# Side-chain swaps in a minibinder against a tetratricopeptide repeat protein

An arginine stood out at this site, projecting from a target helix with a glutamate next door and a patch of leucine and tyrosine beside it. The target was a tetratricopeptide repeat protein from Acidobacteriota, and the binder was a 65-residue helical miniprotein.

Target sequence: MLQQMALGTGEIQVAAAKGLALCREGDWDRGLQLLGAAAEGRQGAAELPGLVYSYLGFGIAKHQRRVRDGLKLCEHAVKIQYYEPENHLNLARVQLMLQDRKGAVASIARGLKLDPNHRGLKDLRLEIGVRKRPVLPFLARNNPLNVLFGRVRKAFKSR

Starting binder: MRRLSRRERRRLAREFLEYLEREDPGGPLYEAFKKLDLEEFSAAGLAFIARAYGFRDFARRLAAQ

Structure prediction before any mutation:
């Protein structure tokens, strides 16, 4: 049986910082364990950066199929640390998992207003735009004709 | 940037702790981060942690490494 240990205020900050760094480097398994422990141990006493909640939220949505809980955590992150663009990126990613494209577009716009050169937000915006505008709408899947005719745009508007 | 020497990582870790001591003297954040093995983090990892905790100027300096 795994046993959870109560964290003191200093241990909460250590777990949060280490968890953030691990998730950033791709170790979501260990990173989410630390972020989860920090968030549960807080009990309202220690203040954690919003990035803790948005990384935890995106991580549990993607890796643990807890998409609804992940959304609530990402929304909390934006509320308490609005001016961090990556919170908006993580929120947008979870909104796309819920098929909320309109919400994701709004979150991306907010993040890019804060940091117009943010690579992750720019990449996600491009991904959404590619899926929304096939050159030939009746050939919406990965059809070779769709790729070949991407440079010939008859009556359709494209960017 | 990710290929910093072990000596350079030690220097960055000391700078991080000295920064925290000035910003949070005798505080729980400084005391907690003294227990963290900061030398195991890349400059990018330390920059991300600093940014998350609101130390934006310091995070930018670390990211420039």
């Amino acid at each position: 049986m795994l046993q959870q240990m109560a964290l003191g205020t200093g241990e909460i900050q250590v777990a949060a910082a280490k968890g953030l760094a691990l998730c950033r480097e791709g170790d979501w398994d260990r990173g989410l364990q630390l972020l989860g422990a920090a968030a549960e141990g807080r009990q309202g006493a220690a203040e954690l950066p919003g990035l803790v909640y948005s990384y935890l939220g995106f991580g549990i949505a993607k890796h643990q199929r807890r998409v609804r809980d992940g959304l609530k955590l990402c929304e909390h992150a934006v509320k308490i640390q609005y001016y961090e663009p990556e919170n908006h990126l993580n929120l947008a990613r979870v909104q796309l998992m819920l098929q909320d494209r309109k919400g994701a577009v709004a979150s991306i716009a907010r993040g890019l207003k804060l940091d117009p050169n943010h690579r992750g937000l720019k990449d996600l915006r491009l991904e959404i735009g590619v899926r929304k505008r096939p050159v030939l709408p009746f050939l919406a899947r990965n059809n070779p004709l769709n790729v070949l005719f991407g440079r010939v745009r008859k009556a359709f508007k494209s960017r | 940037m990710r290929r910093l020497s072990r000596r350079e990582r030690r220097r960055l870790a000391r700078e991080f702790l000295e920064y925290l001591e000035r910003e949070d003297p005798g505080g729980p954040l400084y005391e907690a981060f003294k227990k963290l093995d900061l030398e195991e983090f890349s400059a990018a990892g330390l920059a991300f942690i600093a940014r998350a905790y609101g130390f934006r100027d310091f995070a930018r300096r670390l990211a420039a490494q």

Structures and outcomes were computed rather than measured, with each swap's effect inferred from how a prediction model rated the interface. Every swap was made in the binder, and each variant was built on and compared with the incumbent, the best design so far.

## Alanine 32 to isoleucine, phenylalanine 48 to tryptophan

This pair was predicted to diminish binding sharply, and no reliable pose emerged. Binder Ala32, in helix 2, had rested on target Gly10. Binder Phe48, in helix 3, had nestled against target Leu20, Arg24, Leu51 and Tyr55. Either larger side chain could have crowded its spot.

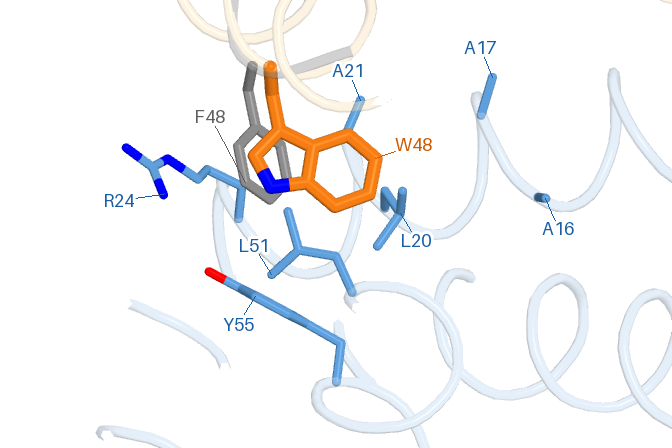
Phenylalanine 48 to tryptophan, overlaid on the earlier pose near target Leu20, Arg24 and Tyr55, with the old side chain gray, the new one orange and target residues blue. In every panel, a dashed line is a polar contact in that particular model; the discussion ignores those that don't recur across predictions.

## Phenylalanine 33 to tyrosine, isoleucine 49 to valine, alanine 52 to arginine

Predicted binding fell steeply, leaving no trustworthy complex. Binder Phe33 and Ile49 had both covered target Ala17. Binder Ala52 had tucked against target Pro49 and Leu51, its backbone hydrogen-bonded to Gln81. Arginine seemed an awkward fit there, though it was not tested alone.

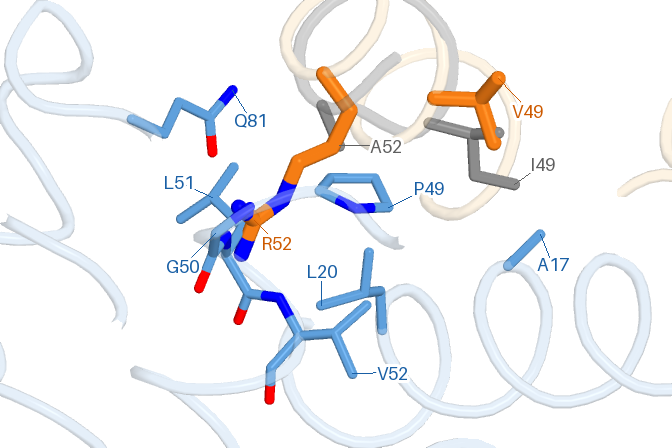
Alanine 52 to arginine and isoleucine 49 to valine, overlaid on the earlier pose near target Ala17, Pro49 and Leu51.

## Isoleucine 49 to valine, alanine 52 to lysine

These swaps were also predicted to diminish binding greatly, with no dependable pose. Lysine put another long, charged chain at a snug position. However, this variant shared valine 49 with the last, so lost packing on target Ala17 and Ala21 could also have explained both.

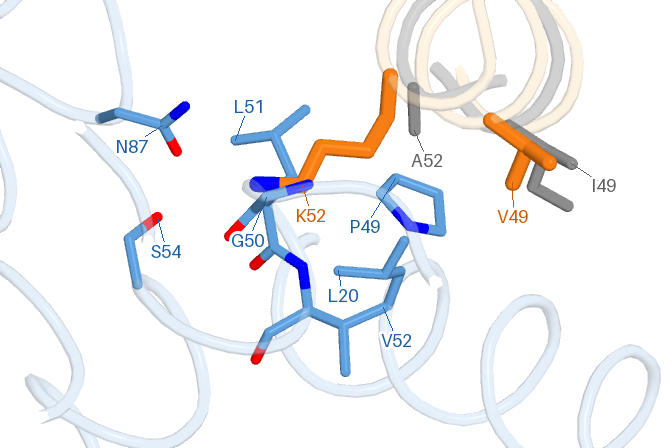
Alanine 52 to lysine and isoleucine 49 to valine, overlaid on the earlier pose near target Pro49 and Leu51.

## Phenylalanine 33 to leucine, phenylalanine 48 to arginine

A large drop in binding was predicted, and the binder's placement became uncertain. Leucine kept position 33 nonpolar, while arginine would have brought positive charge to a greasy patch beside target Arg24, making it the likelier culprit.

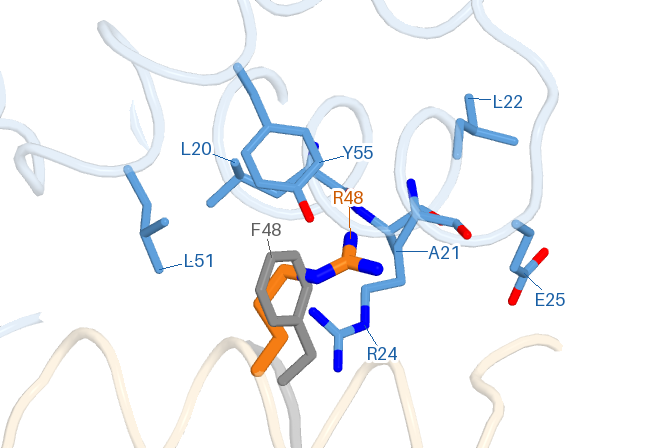
Phenylalanine 48 to arginine, overlaid on the earlier pose near target Leu20, Arg24 and Leu51.

## Phenylalanine 48 to tyrosine

This swap alone was predicted to diminish binding severely, again without a credible pose. It added only a hydroxyl, suggesting that the patch around target Leu20 and Leu51 lacked either room or a partner for a polar tip.

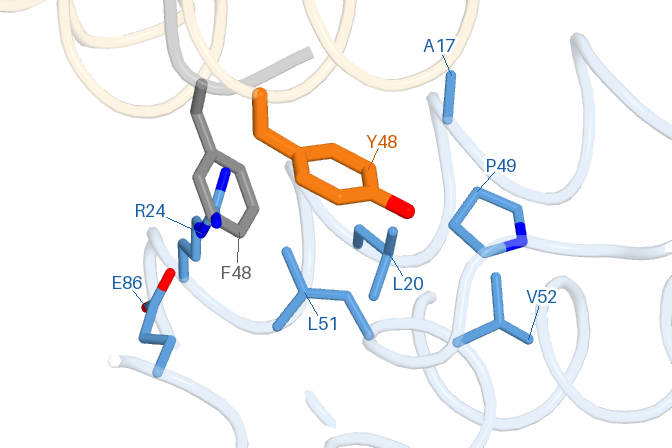
Phenylalanine 48 to tyrosine, with target Leu20, Arg24 and Leu51.

## Alanine 52 to tyrosine, tyrosine 53 to threonine

Modelled binding suffered badly, and no pose held up. Binder Tyr53 had hydrogen-bonded to target Gln13 and leaned on Pro49. Threonine was probably too short for that job, and a ring at 52 may have been too bulky.

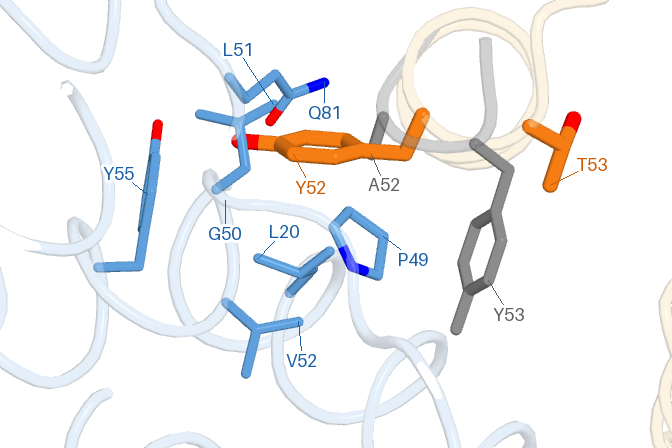
Alanine 52 to tyrosine and tyrosine 53 to threonine, overlaid on the earlier pose near target Pro49, Leu51 and Gln81.

## Phenylalanine 33 to valine

The swap was predicted to boost binding, and this variant became the incumbent. Valine gave up the ring's contact with target Ala17. Meanwhile, binder Pro28 replaced Leu29 against target Gln13, binder Ala32 left target Gly10, and binder Ala32 and Lys35 met target Val14. The gain may have come from helix 2 settling differently.

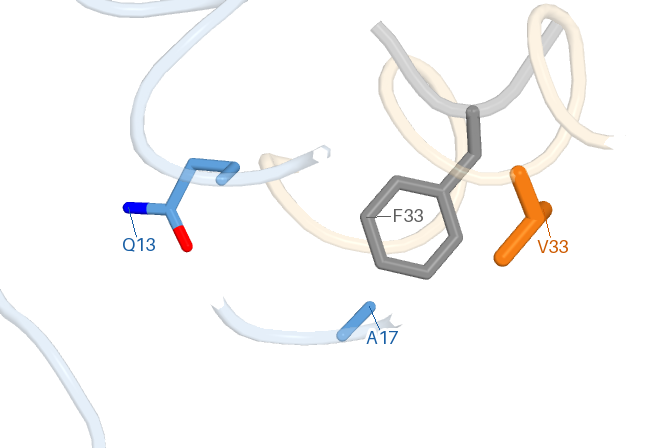
Phenylalanine 33 to valine, with target Gln13 and Ala17.

## Alanine 43 to leucine, glycine 45 to aspartate

Together these were predicted to boost binding, and both were kept. Binder position 43, in helix 3, made no lasting target contact either way. Binder Gly45 had only grazed target Glu25, whereas aspartate packed on Ala21 and Glu25, despite sharing the glutamate's charge. Added packing or a steadier helix could have helped, but neither swap was isolated.

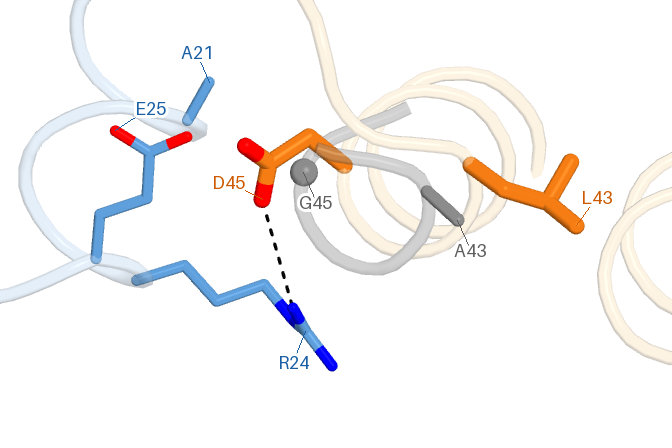
Glycine 45 to aspartate and alanine 43 to leucine, with target Ala21, Arg24 and Glu25.

## Valine 33 to phenylalanine, alanine 44 to glutamate, aspartate 45 to glutamate

This variant was predicted to diminish binding. Binder Phe33 only brushed target Gln13 and Ala17, and helix 2 reverted to its earlier contacts. Binder Glu44 lost alanine's faint touch on target Arg24, while Glu45 kept aspartate's contacts. More negative charge near target Glu25 was one possible cost.

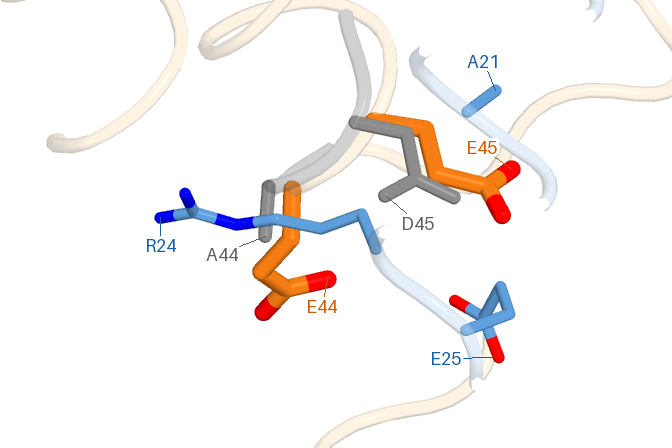
Aspartate 45 to glutamate and alanine 44 to glutamate, with target Ala21, Arg24 and Glu25.

## Tyrosine 53 to phenylalanine

Binding was predicted to weaken greatly. The new ring still packed on target Pro49, along with Gln13 and Ala17, but the hydrogen bond to Gln13 was gone. Packing apparently could not substitute for the hydroxyl.

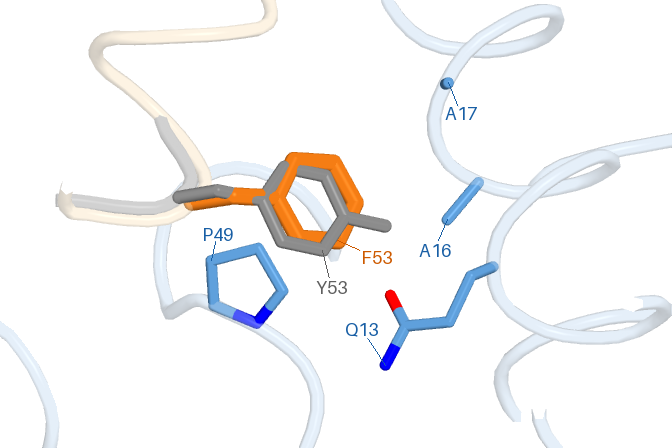
Tyrosine 53 to phenylalanine, with target Gln13, Ala17 and Pro49.

## Proline 28 to threonine, valine 33 to phenylalanine, alanine 47 to isoleucine

The trio was predicted to boost binding and became the incumbent. Binder Thr28 dropped proline's contact with target Gln13 and skimmed Thr9, while binder Phe33 covered target Ala17 again. Binder Leu29 and Ala32 returned to target Gln13 and Gly10, and binder Ala32 and Lys35 eased off target Val14. Position 47 stayed clear of the target.

The contacts did not single out a cause. Phenylalanine 33 had now returned in both a losing and a winning variant, so its value may have depended on its neighbors.

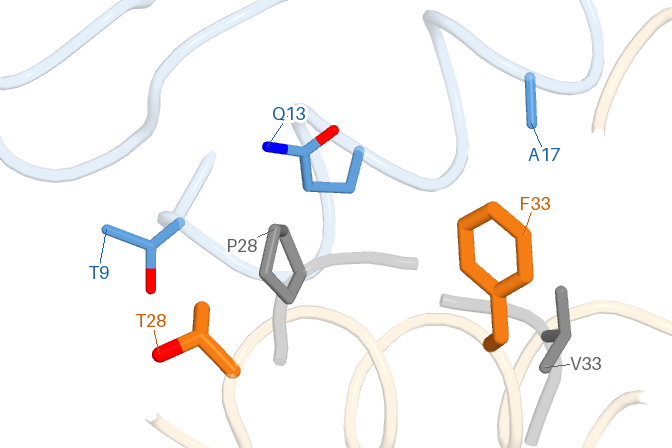
Proline 28 to threonine and valine 33 to phenylalanine, with target Thr9, Gln13 and Ala17.

## Leucine 29 to histidine, phenylalanine 48 to aspartate

A steep loss of binding was predicted, with no convincing pose. Binder Leu29 had packed on target Gln13, and histidine made that position more polar. Aspartate at 48 might have attracted target Arg24, but could hardly have covered the neighboring leucines.

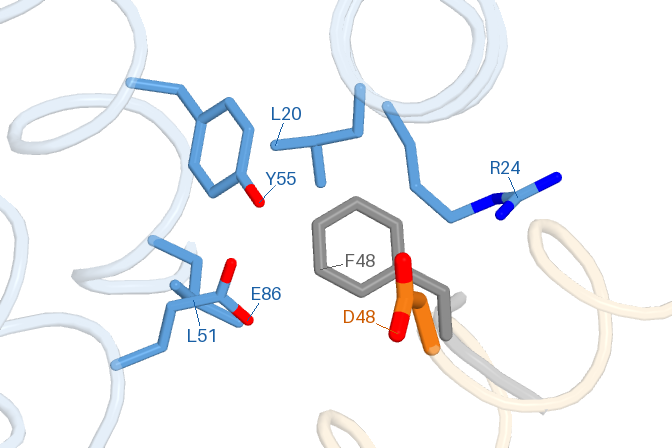
Phenylalanine 48 to aspartate, overlaid on the earlier pose near target Leu20, Arg24 and Leu51.

## Phenylalanine 48 to valine

This swap was predicted to diminish binding drastically. Valine reached target Arg24 but lost Leu20, Leu51 and Tyr55, and binder Ala32 slipped off target Gln13. Being nonpolar was evidently not enough without the ring's reach.

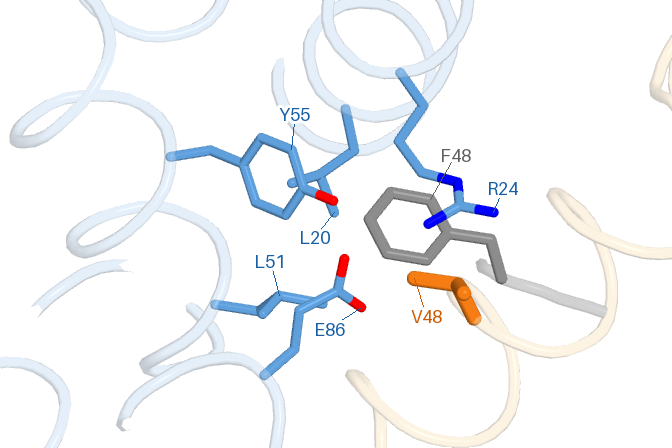
Phenylalanine 48 to valine, with target Leu20, Arg24, Leu51 and Tyr55.

## Threonine 28 to leucine, phenylalanine 48 to leucine, isoleucine 49 to leucine

Predicted binding dropped far below the incumbent's, and the pose changed. Binder Leu48 left the leucine patch for target Ala17 and Lys18, binder Leu49 moved from target Ala17 to Gln13, and binder Leu28 drifted toward target Pro49. Losing the ring may have unmoored helix 3, though the other swaps could have contributed.

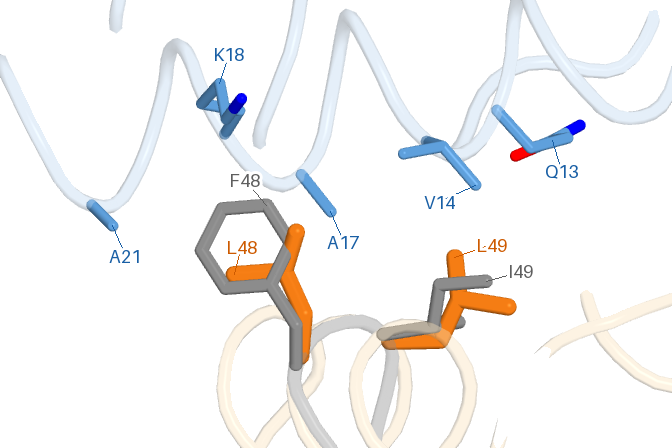
Phenylalanine 48 and isoleucine 49 to leucine, with the old binder overlaid on the new pose near target Gln13, Ala17 and Lys18.

## Phenylalanine 41 to histidine

The model predicted much weaker binding. Binder Phe41, in the loop before helix 3, had lain across target Lys18 and Ala21, while histidine merely brushed Ala21. The smaller, more polar ring seemed a poor cover for the alanine and the lysine's hydrocarbon stem.

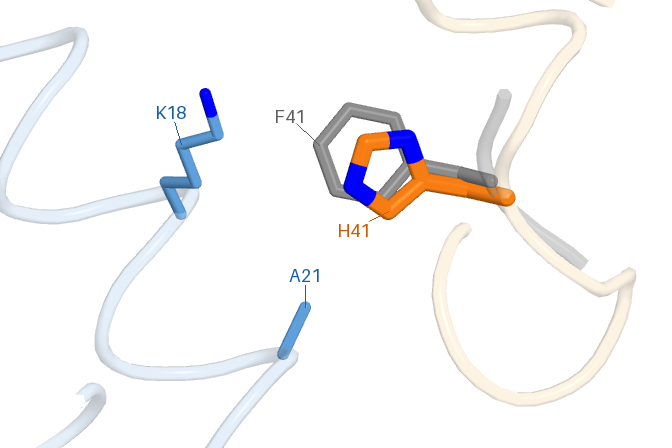
Phenylalanine 41 to histidine, with target Lys18 and Ala21.

## Leucine 36 to glycine, leucine 43 to arginine

These swaps were predicted to diminish binding. Binder Leu36, in the same loop, had packed on target Val14 and Lys18, but glycine kept just a trace of the Val14 contact. Position 43 still made no lasting contact. Binder Phe33 and Glu40 picked up contacts nearby, apparently without making up the loss, and binder Arg51 stopped packing on target Glu84.

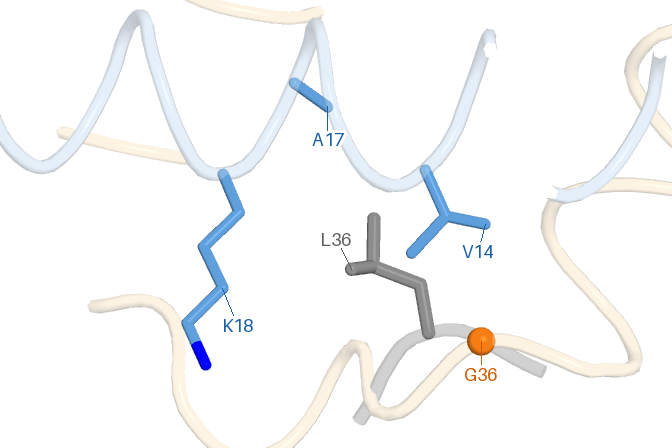
Leucine 36 to glycine, with target Val14, Ala17 and Lys18.

## Leucine 29 to tyrosine, aspartate 45 to arginine, arginine 51 to lysine

This combination was predicted to diminish binding heavily, and the binder docked differently. In the incumbent, binder Asp45 had formed a salt bridge with target Arg24, and binder Arg51 had paired with target Glu84 and Glu86. Now Arg45 lay on target Val14, Lys51 had no stable partner, and Tyr29 had left target Gln13 to hydrogen-bond with Gln81 and Glu84. Reversing the charge beside Arg24 was one plausible trigger.

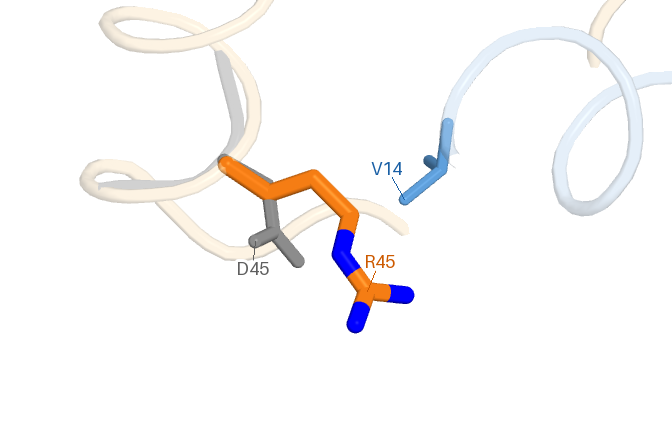
Aspartate 45 to arginine, with the old binder overlaid on the new pose near target Val14.

## Lysine 35 to leucine, phenylalanine 41 to glutamate

Computed binding was much poorer. Binder position 35 only grazed target Val14 either way. Binder Glu41 formed a salt bridge with target Lys18, but gave up the ring's packing and sat near the like-charged Glu25. As with histidine, losing nonpolar cover seemed costly.

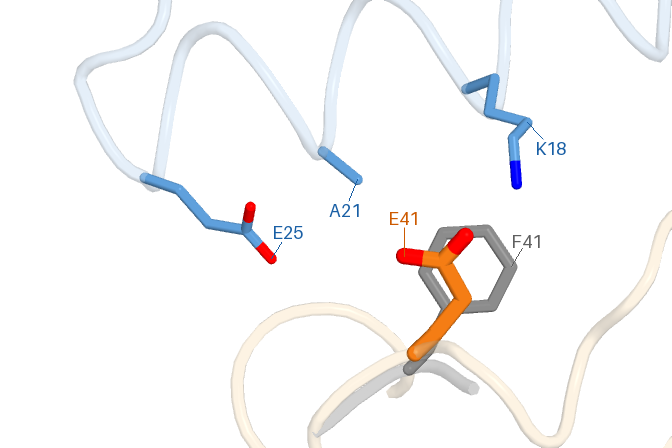
Phenylalanine 41 to glutamate, with target Lys18, Ala21 and Glu25.

## Arginine 51 to methionine, arginine 56 to lysine

The pair was predicted to diminish binding by a wide margin. Binder Met51 lost the salt bridges to target Glu84 and Glu86 and only skimmed Gln81. Binder Lys56, in helix 4, lost arginine's marginal contact with target Tyr83. The missing salt bridges were the likelier cause.

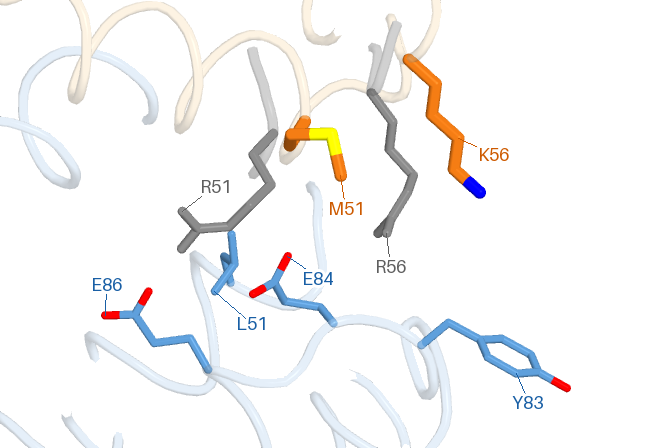
Arginine 51 to methionine and arginine 56 to lysine, with target Tyr83, Glu84 and Glu86.

## The resulting design and the target's preferences

The best design carried proline 28 to threonine, alanine 43 to leucine, glycine 45 to aspartate and alanine 47 to isoleucine, with Phe33 restored. It was predicted to bind far better than the start, through a confidently modelled interface.

Final binder: MRRLSRRERRRLAREFLEYLEREDPGGTLYEAFKKLDLEEFSLADLIFIARAYGFRDFARRLAAQ

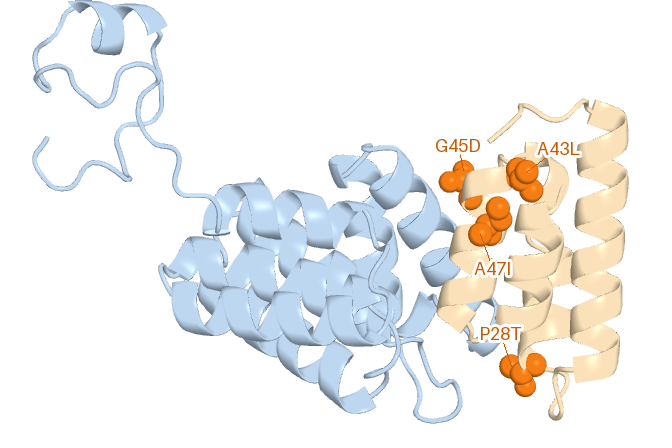
The final complex, with the target pale blue, the binder pale orange and side chains that differ from the start as orange spheres.

The predictions most clearly favored three binder rings, each tested by a lone swap: Phe48 against target Leu20, Arg24, Leu51 and Tyr55; Phe41 across target Lys18 and Ala21; and Tyr53, hydrogen-bonded to target Gln13.

On weaker evidence from combined swaps, they favored binder Arg51 facing target Glu84 and Glu86, binder Asp45 beside target Arg24, and a small alanine at 52. Nonpolar binder Leu36 and Ile49 covered target Val14 and Ala17, while position 33 accepted valine or phenylalanine depending on context.

The changes to avoid, by these predictions, were any tested replacement of Phe48, polar residues at 41, loss of the hydroxyl at 53 and, more tentatively, bulk at 52 or loss of arginine at 51.